# Side-chain substitutions in an antibody Fv modelled against a helix-turn-helix protein

The target was a helix-turn-helix domain-containing protein from Actinomycetes, of which the sequence studied may represent a single domain. Its binding site consisted mainly of helical surface, with adjoining loops, and presented both aromatic and charged side chains.

Target sequence: MEDYTDDKWITRQELADRYGVPVKTPAEWASKGTGPRYAKFGRHVRYRLSDVIDWERKQFAHDKRDTA

Starting antibody Fv: VH: QVQLQESGPGLVKPSQTLSLTCSFSGFSLSDESNAVGWIRQPSGKGLEWLAHIGSKDDKTYNPSLKSRLTISKDTSKNQVSLKITSVTAADTAVYFCAHLHFFVNPFDYWGQGTLVTVSS VL: DIQMTQSTSSLSASVGDRVTITCRASQSIYDDLNWYQQKPGKAVKLLIYYTSDLASGVPSRFSGSGSGTDYTLTISSLQQEDFATYFCQQGYSSPRTFGQGTKLEIK

Folding the sequences together gives this model.
Amino acid sequence: MEDYTDDKWITRQELADRYGVPVKTPAEWASKGTGPRYAKFGRHVRYRLSDVIDWERKQFAHDKRDTA
Amino acid sequence: QVQLQESGPGLVKPSQTLSLTCSFSGFSLSDESNAVGWIRQPSGKGLEWLAHIGSKDDKTYNPSLKSRLTISKDTSKNQVSLKITSVTAADTAVYFCAHLHFFVNPFDYWGQGTLVTVSS
Amino acid sequence: DIQMTQSTSSLSASVGDRVTITCRASQSIYDDLNWYQQKPGKAVKLLIYYTSDLASGVPSRFSGSGSGTDYTLTISSLQQEDFATYFCQQGYSSPRTFGQGTKLEIK
Repeated sequence: MEDYTDDKWITRQELADRYGVPVKTPAEWASKGTGPRYAKFGRHVRYRLSDVIDWERKQFAHDKRDTA
Repeated sequence: QVQLQESGPGLVKPSQTLSLTCSFSGFSLSDESNAVGWIRQPSGKGLEWLAHIGSKDDKTYNPSLKSRLTISKDTSKNQVSLKITSVTAADTAVYFCAHLHFFVNPFDYWGQGTLVTVSS
Repeated sequence: DIQMTQSTSSLSASVGDRVTITCRASQSIYDDLNWYQQKPGKAVKLLIYYTSDLASGVPSRFSGSGSGTDYTLTISSLQQEDFATYFCQQGYSSPRTFGQGTKLEIK
């Protein structure tokens, strides 16, 4: 498995910064269950970067039947 | 099926506002999974990302240019517009618009580009 | 901002050659690296995303690899239509930034 070279955990604000959107955007995704997987450490939300990238790949590859 | 096409003025005088339009088909900004961005390429140079806009009017600008950029959309016309104020010769470039899926890189579909020259 | 460097600005090769183009990031980008092909007068084409995933319709002679700060695009057997300029681009953080490009020319 060569998806990632290290384990990195990021905050919801860092996820928002990655996309250049307000932090409310990924918060809405989490509320709807439509965003990347996350973990709670107490009241703190954290995302594993590998899970973020897996979610992104699914969004980009949304049409497996993309044959034009 | 996805197609984008840029249109612009060709020639703009220094200090004026450059206005560009991206017309697209094969997707809609009414679908929250879609966004449109702008990238430029000065002659003989690399590519520079400028801005992108999503379906909920969520806008992101390159911080180095943010004070001069305005991005907007007209969802019913399948158009996105970019304005650059106070242009100089450094703004001479080919300007591309491109599709992004859900703000996720990469830019999977691009227009052909439109040349804008800033000259007296 | 994350600076992307393609140390080779142009490269001469013949049809049938194996060609490798390199790209280096100023910091780790965690495999969030895309490759694009640009030909004069044509729309830019996405080739590879997330280091090694081939975009739809891209021939299997194109491949990508790398990790951390160092990434490569490989064309295993160069074809006439592959003479173009190739750009890398990081998607790890805003602003998205591109390498300066590597022009692949016919020898």

All structures and effects on binding described here came from computational prediction, and none was measured experimentally. Numbering is sequential along each chain; binder residues are marked heavy or light, and all others belong to the target. Each step was made from, and compared with, the best design so far, termed the reference.

## The third loops of the light and heavy chains

In the first step, light R96W in CDR-L3 ranked about level with the starting design. The arginine had donated a hydrogen bond to the backbone of target R18, and the tryptophan kept that bond while adding packing against Y19. Elsewhere, light S94 gained a backbone hydrogen bond with target D17, and heavy K56 lost its salt bridge to E28. These changes may have offset one another, and the substitution was not retained.

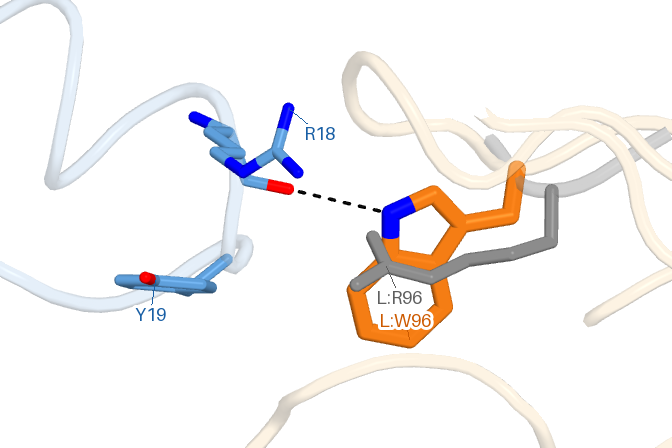
Light R96W beside target R18 and Y19, with the old side chain in gray, the new one in orange and target residues in blue. Dashes in these pictures mark polar contacts in a single prediction; a bond that most other predictions lack is treated as absent in the text.

Heavy F103P, in CDR-H3, outperformed the reference in silico. The phenylalanine had rested against target Y19 and V21, whereas the proline met Y19, W29 and W55, taking over the tryptophan contacts from heavy F102. Light S94 gained a backbone hydrogen bond with target R18, while the heavy K56 salt bridge was lost. Proline stacks well on aromatic rings and restricts loop motion, either of which may have helped. This variant became the reference.

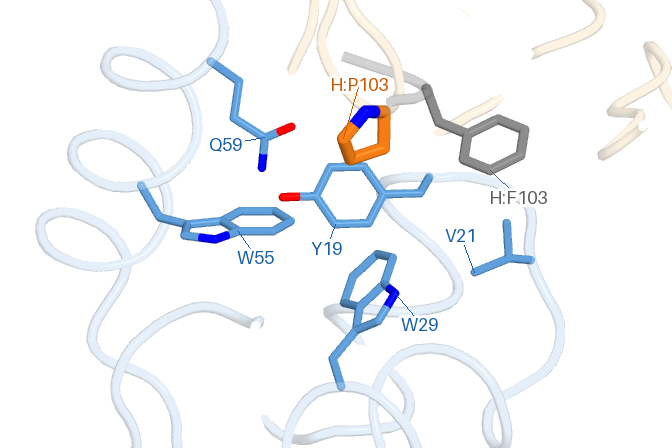
Heavy F103P among target Y19, V21, W29 and W55.

The predicted effect of heavy H101K, in the same loop, was negative. The histidine had hydrogen-bonded to the backbone of target Q59 and lain against Q59 and F60. The variant could not be placed reliably, so its contacts were unknown, although a flexible, charged lysine may be a poor replacement for a compact ring there. Histidine was kept.

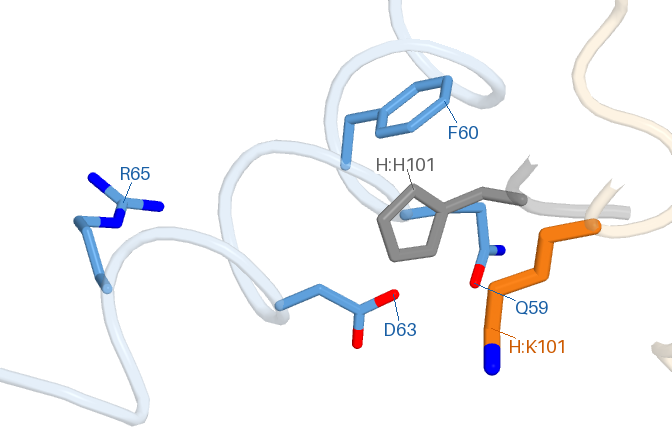
Heavy H101K with target Q59, F60 and D63.

## The light-chain tyrosines

Light Y50F, in CDR-L2, ranked far lower than the reference. The tyrosine had packed against target I53 and R57 and formed a hydrogen bond with E56; no dependable binding geometry emerged for the variant. Because phenylalanine lacks only the hydroxyl, the result suggested that the bond to the E56 carboxylate mattered considerably. The tyrosine stayed.

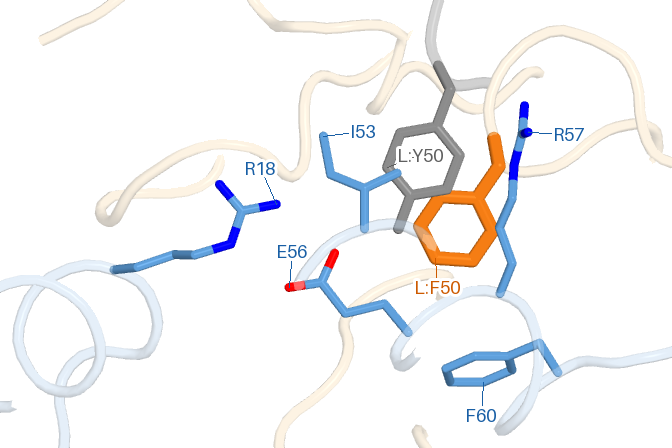
Light Y50F near target I53, E56 and R57.

Combining light Y30R in CDR-L1 with light Y50L was computed to be strongly unfavorable. Light Y30 had lain against target K8 and L49, whose aliphatic portions suit an aromatic face, and leucine at light position 50 offered neither ring nor hydroxyl. The modelled complex was too uncertain to reveal new contacts. Loss of the hydroxyl could alone have explained the result, leaving the arginine's role open, and both substitutions were discarded.

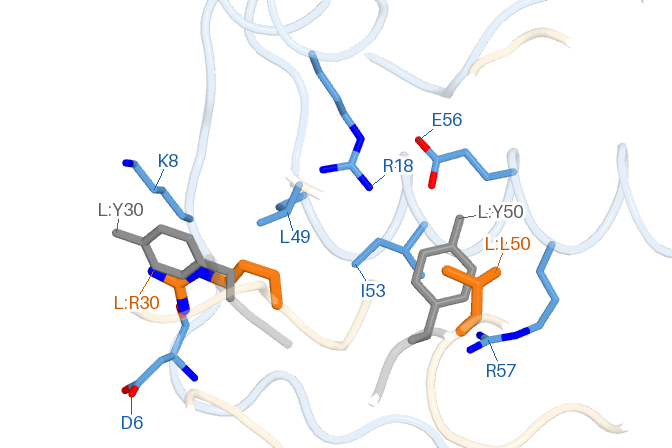
Light Y30R and Y50L with target K8, L49, I53, E56 and R57.

Heavy V104N with light Y30E also underperformed by a wide margin in silico and was set aside. The CDR-H3 valine had packed against target E56, and both substitutions put more polar groups at packing positions. A glutamate might also have been repelled by the acidic residues around target K8. Without a trustworthy placement, however, neither change could be singled out.

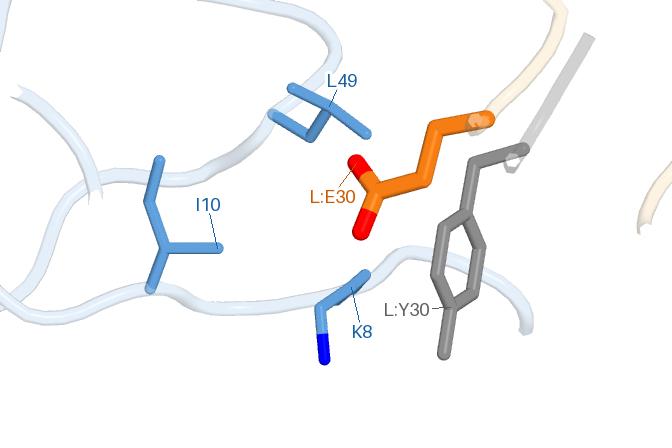
Light Y30E, with the variant superimposed on the earlier design's pose, beside target K8, I10 and L49.

For light Y50I together with light Y92W, the predicted effect was strongly negative. Isoleucine could not reproduce the hydrogen bond to target E56. Light Y92, in CDR-L3, had bonded to R18 through its backbone, which tryptophan could in principle also do, but the variant's position on the target was unresolved. The reference was unchanged.

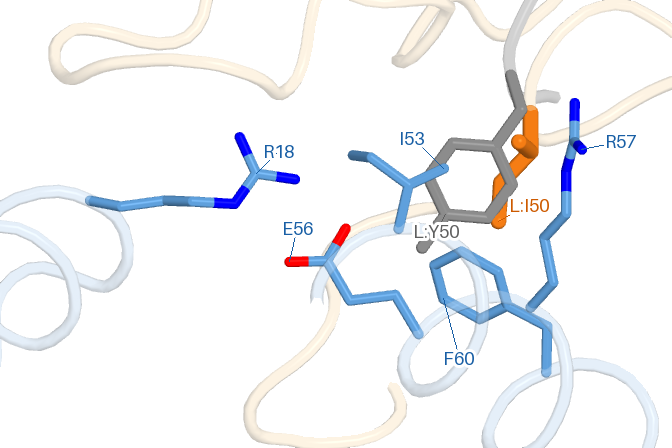
Light Y50I beside target I53, E56, R57 and F60.

Light Y30W paired with light Y92Q ranked far lower and was not carried forward. The packing against target K8 and L49 and the backbone bond to R18 could not be assessed in the poorly defined complex. Since light Y50 was intact, this step indicated that at least one of the other two tyrosines was also sensitive to replacement, perhaps through the size or shape of its ring.

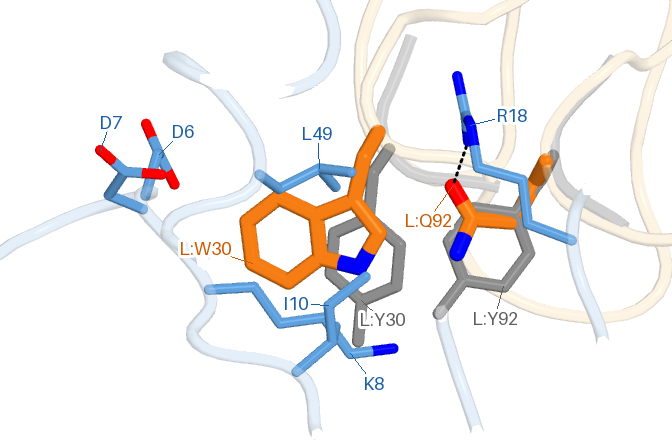
Light Y30W and Y92Q with target K8, I10, R18 and L49.

## CDR-H3 and the neighboring light-chain loops

Heavy P103F, restoring the original residue, and heavy P106I were together computed to be favorable. The phenylalanine kept the proline's contacts with target Y19, W29 and W55 and extended to V21 and T25. Isoleucine packed against target F60, which heavy P106 had only grazed. Heavy N105 gained a hydrogen bond to the R18 backbone, while heavy H101 lost its contacts with Q59.

Proline had earlier ranked above phenylalanine at heavy position 103, so either the isoleucine outweighed a cost of the reversion or it let the loop seat the ring differently. Both substitutions entered the reference.

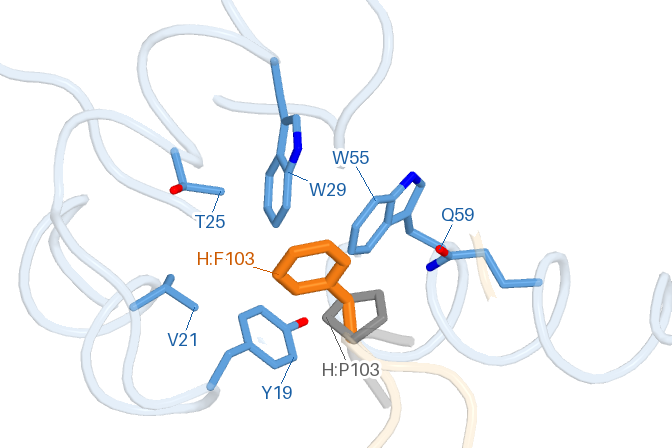
Heavy P103F among target Y19, V21, T25, W29 and W55.

The variant carrying heavy Y109R and light S93T ranked higher and became the reference. Heavy Y109, at the end of CDR-H3, had only brushed target D66, and the arginine made no persistent contact. In CDR-L3, threonine replaced the serine's marginal contacts with D17 and R18 with a hydrogen bond to the D17 backbone. Heavy V104 also reached target Q59, while heavy T60 ceased packing against G20. The new bond was a plausible contributor, although neither substitution was tested alone.

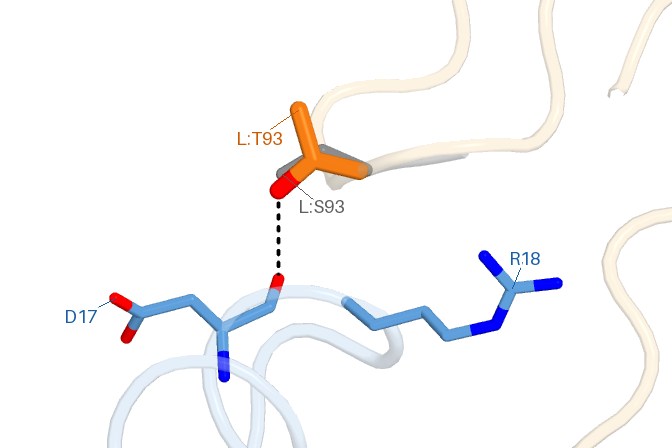
Light S93T beside target D17 and R18.

Light D31K, in CDR-L1, was computed to be essentially neutral. The aspartate had made glancing contact with target T5, and the lysine did likewise with E2. Such a peripheral position probably explained why a charge reversal mattered so little. The substitution was not adopted at this step.

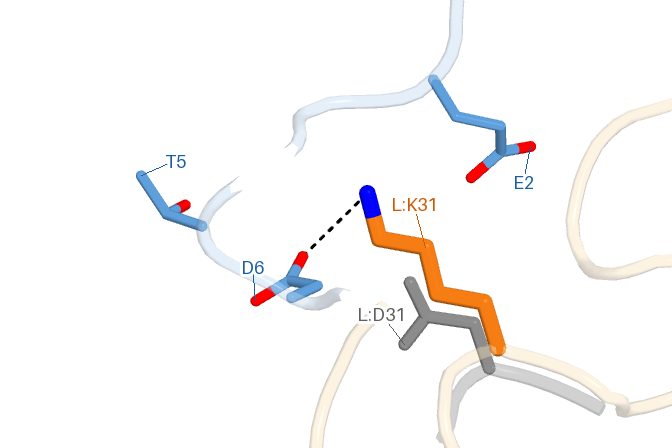
Light D31K near target E2, T5 and D6.

## The surroundings of target F60 and R18

Heavy D108F in CDR-H3, combined with light D31K, outperformed the reference in silico. Both aspartate and phenylalanine packed against target F60, but the exchange gave that ring a nonpolar, aromatic partner in place of a carboxylate that is costly to shield from water. Light Y50 now reached F60 as well. The lysine merely skimmed target D3 and had been neutral alone, so the phenylalanine was the likely source of the gain. Both were carried forward.

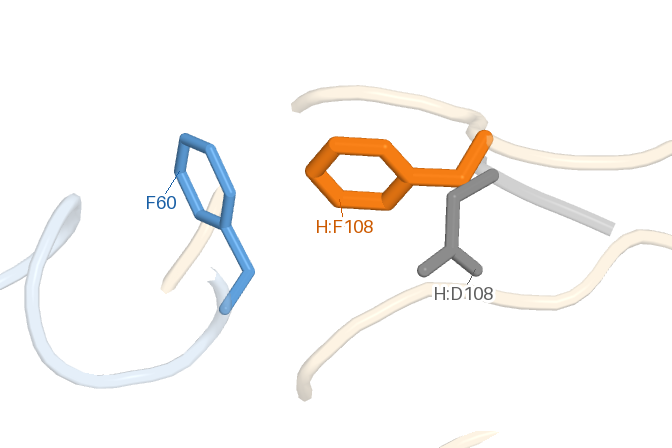
Heavy D108F beside target F60.

The predicted effect of heavy I106V with the reversion heavy F108D was strongly negative. Valine, one carbon smaller than isoleucine, no longer held contact with target F60, although the aspartate still touched it. Light Y50 also lost F60, and light T93 and S94 lost their hydrogen bonds to D17. Weaker packing around this ring may therefore have unsettled other parts of the interface. The pair was rejected.

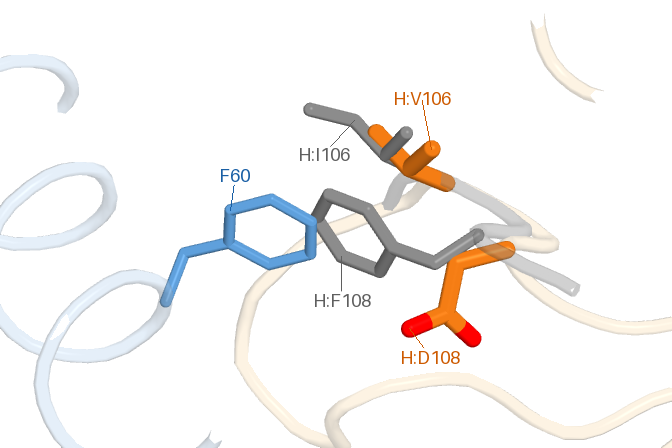
Heavy F108D and I106V around target F60.

Heavy I106L with light Y30R likewise ranked far lower and was dropped. Leucine matches isoleucine in volume but branches differently, and it failed to maintain contact with target F60. The arginine preserved the tyrosine's packing against D6, K8 and L49, adding a salt bridge to D6 and a hydrogen bond to its backbone. These additions did not rescue the variant, which pointed tentatively to the lost F60 contact without excluding a cost from the arginine.

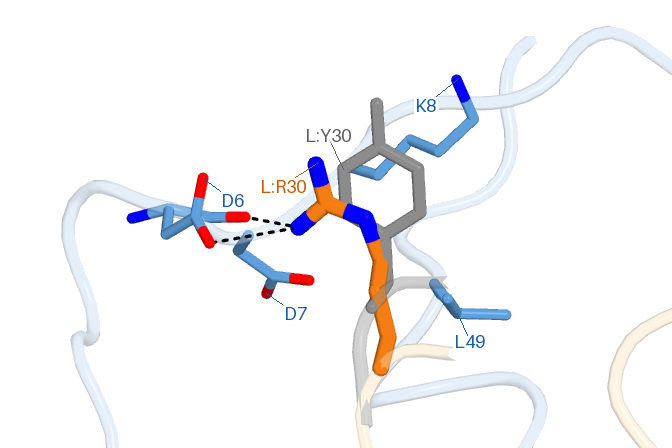
Light Y30R with target D6, K8 and L49.

Light Y49W, a framework substitution next to CDR-L2, was computed to be highly unfavorable. Both side chains lay against target F60, so the contacts did not explain the result. The larger indole may have fitted poorly among the other groups around that ring, and tyrosine was retained.

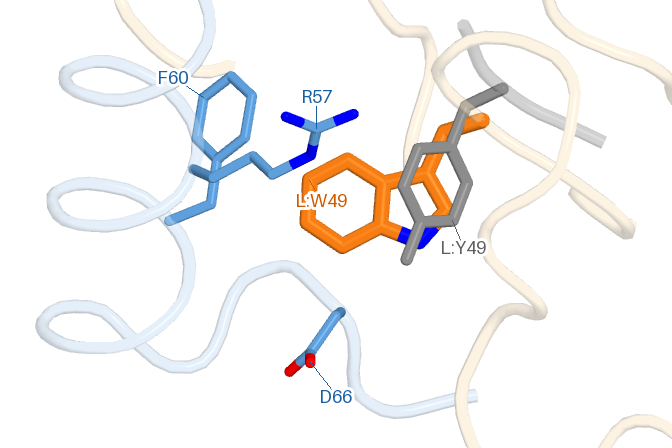
Light Y49W near target R57, F60 and D66.

Heavy H101R together with heavy F108D underperformed in silico. The histidine had touched target F60 and D63, whereas arginine touched Q59 and F60; the aspartate remained against F60. Heavy F102 gained contact with W55 and Q59, but heavy F103 lost W55, and both heavy V104 and light Y50 lost F60. Removing the phenylalanine could have accounted for the decline, so the arginine's own effect remained uncertain. Neither was kept.

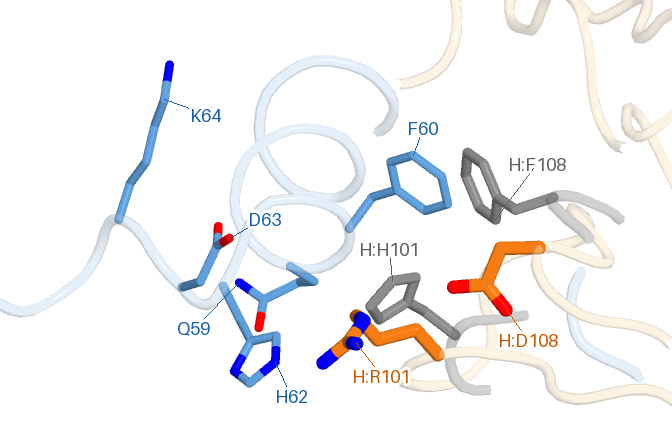
Heavy H101R and F108D with target Q59, F60 and D63.

Heavy H99W in CDR-H3 and light G91Y in CDR-L3 jointly ranked far below the reference, which stayed in place. The tryptophan reached target T67, where histidine had had no lasting partner. The tyrosine packed against R18, but the hydrogen bond made by the glycine backbone disappeared, and heavy V104 and light Y50 again lost F60. Added bulk at either position may have displaced the loops from a better fit.

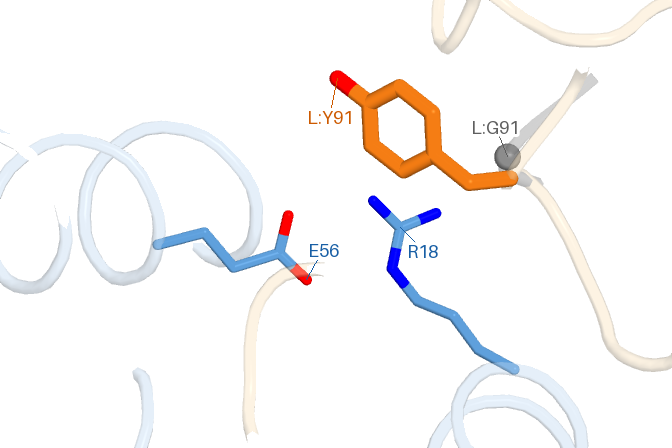
Light G91Y beside target R18 and E56.

## The interface as a whole

The best design was the reference established by heavy D108F and light D31K, and it ranked far higher than the start in silico. In total it carried heavy P106I, D108F and Y109R and light D31K and S93T.

Best design: VH: QVQLQESGPGLVKPSQTLSLTCSFSGFSLSDESNAVGWIRQPSGKGLEWLAHIGSKDDKTYNPSLKSRLTISKDTSKNQVSLKITSVTAADTAVYFCAHLHFFVNIFFRWGQGTLVTVSS VL: DIQMTQSTSSLSASVGDRVTITCRASQSIYKDLNWYQQKPGKAVKLLIYYTSDLASGVPSRFSGSGSGTDYTLTISSLQQEDFATYFCQQGYTSPRTFGQGTKLEIK

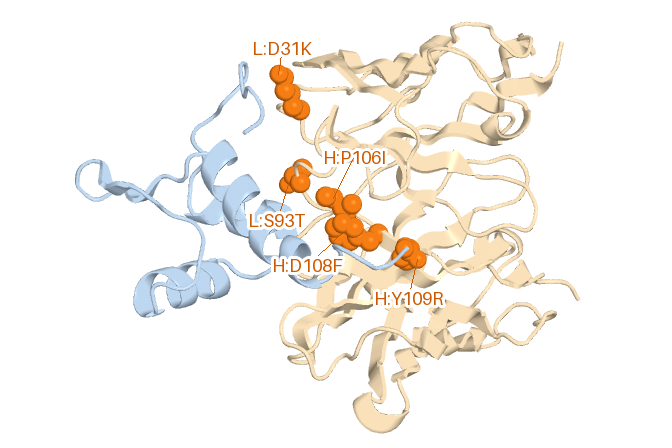
The whole final complex, with the target in pale blue, the binder in pale orange and side chains that differ from the start as orange spheres.

The predictions favored a close, largely nonpolar enclosure of target F60, with isoleucine at heavy 106, phenylalanine at heavy 108 and tyrosine at light 49, supported by heavy H101 and V104. They also favored tyrosine at light 50, probably because it combines ring packing with a hydrogen bond to target E56. The aromatic patch of Y19, W29 and W55 accepted a nonpolar ring at heavy 103, either proline or, alongside heavy I106, phenylalanine.

Around target D17 and R18, the preferred design relied on polar contacts: hydrogen bonds involving backbone atoms with light residues 91 to 94 and heavy N105, and a salt bridge from light D32 to R18. Light Y30 and Y92 covered target K8 and L49, while light 31 tolerated either charge.

The predictions most directly disfavored removing the hydroxyl of light Y50, enlarging light Y49 to tryptophan and placing lysine at heavy 101. On the less certain evidence of paired substitutions, they also argued against aspartate at heavy 108, valine or leucine at heavy 106, a bulky residue at light 91 and replacement of light Y30 or Y92. Overall, they favored preserving the fit around target F60 over adding contacts at the margins of the site.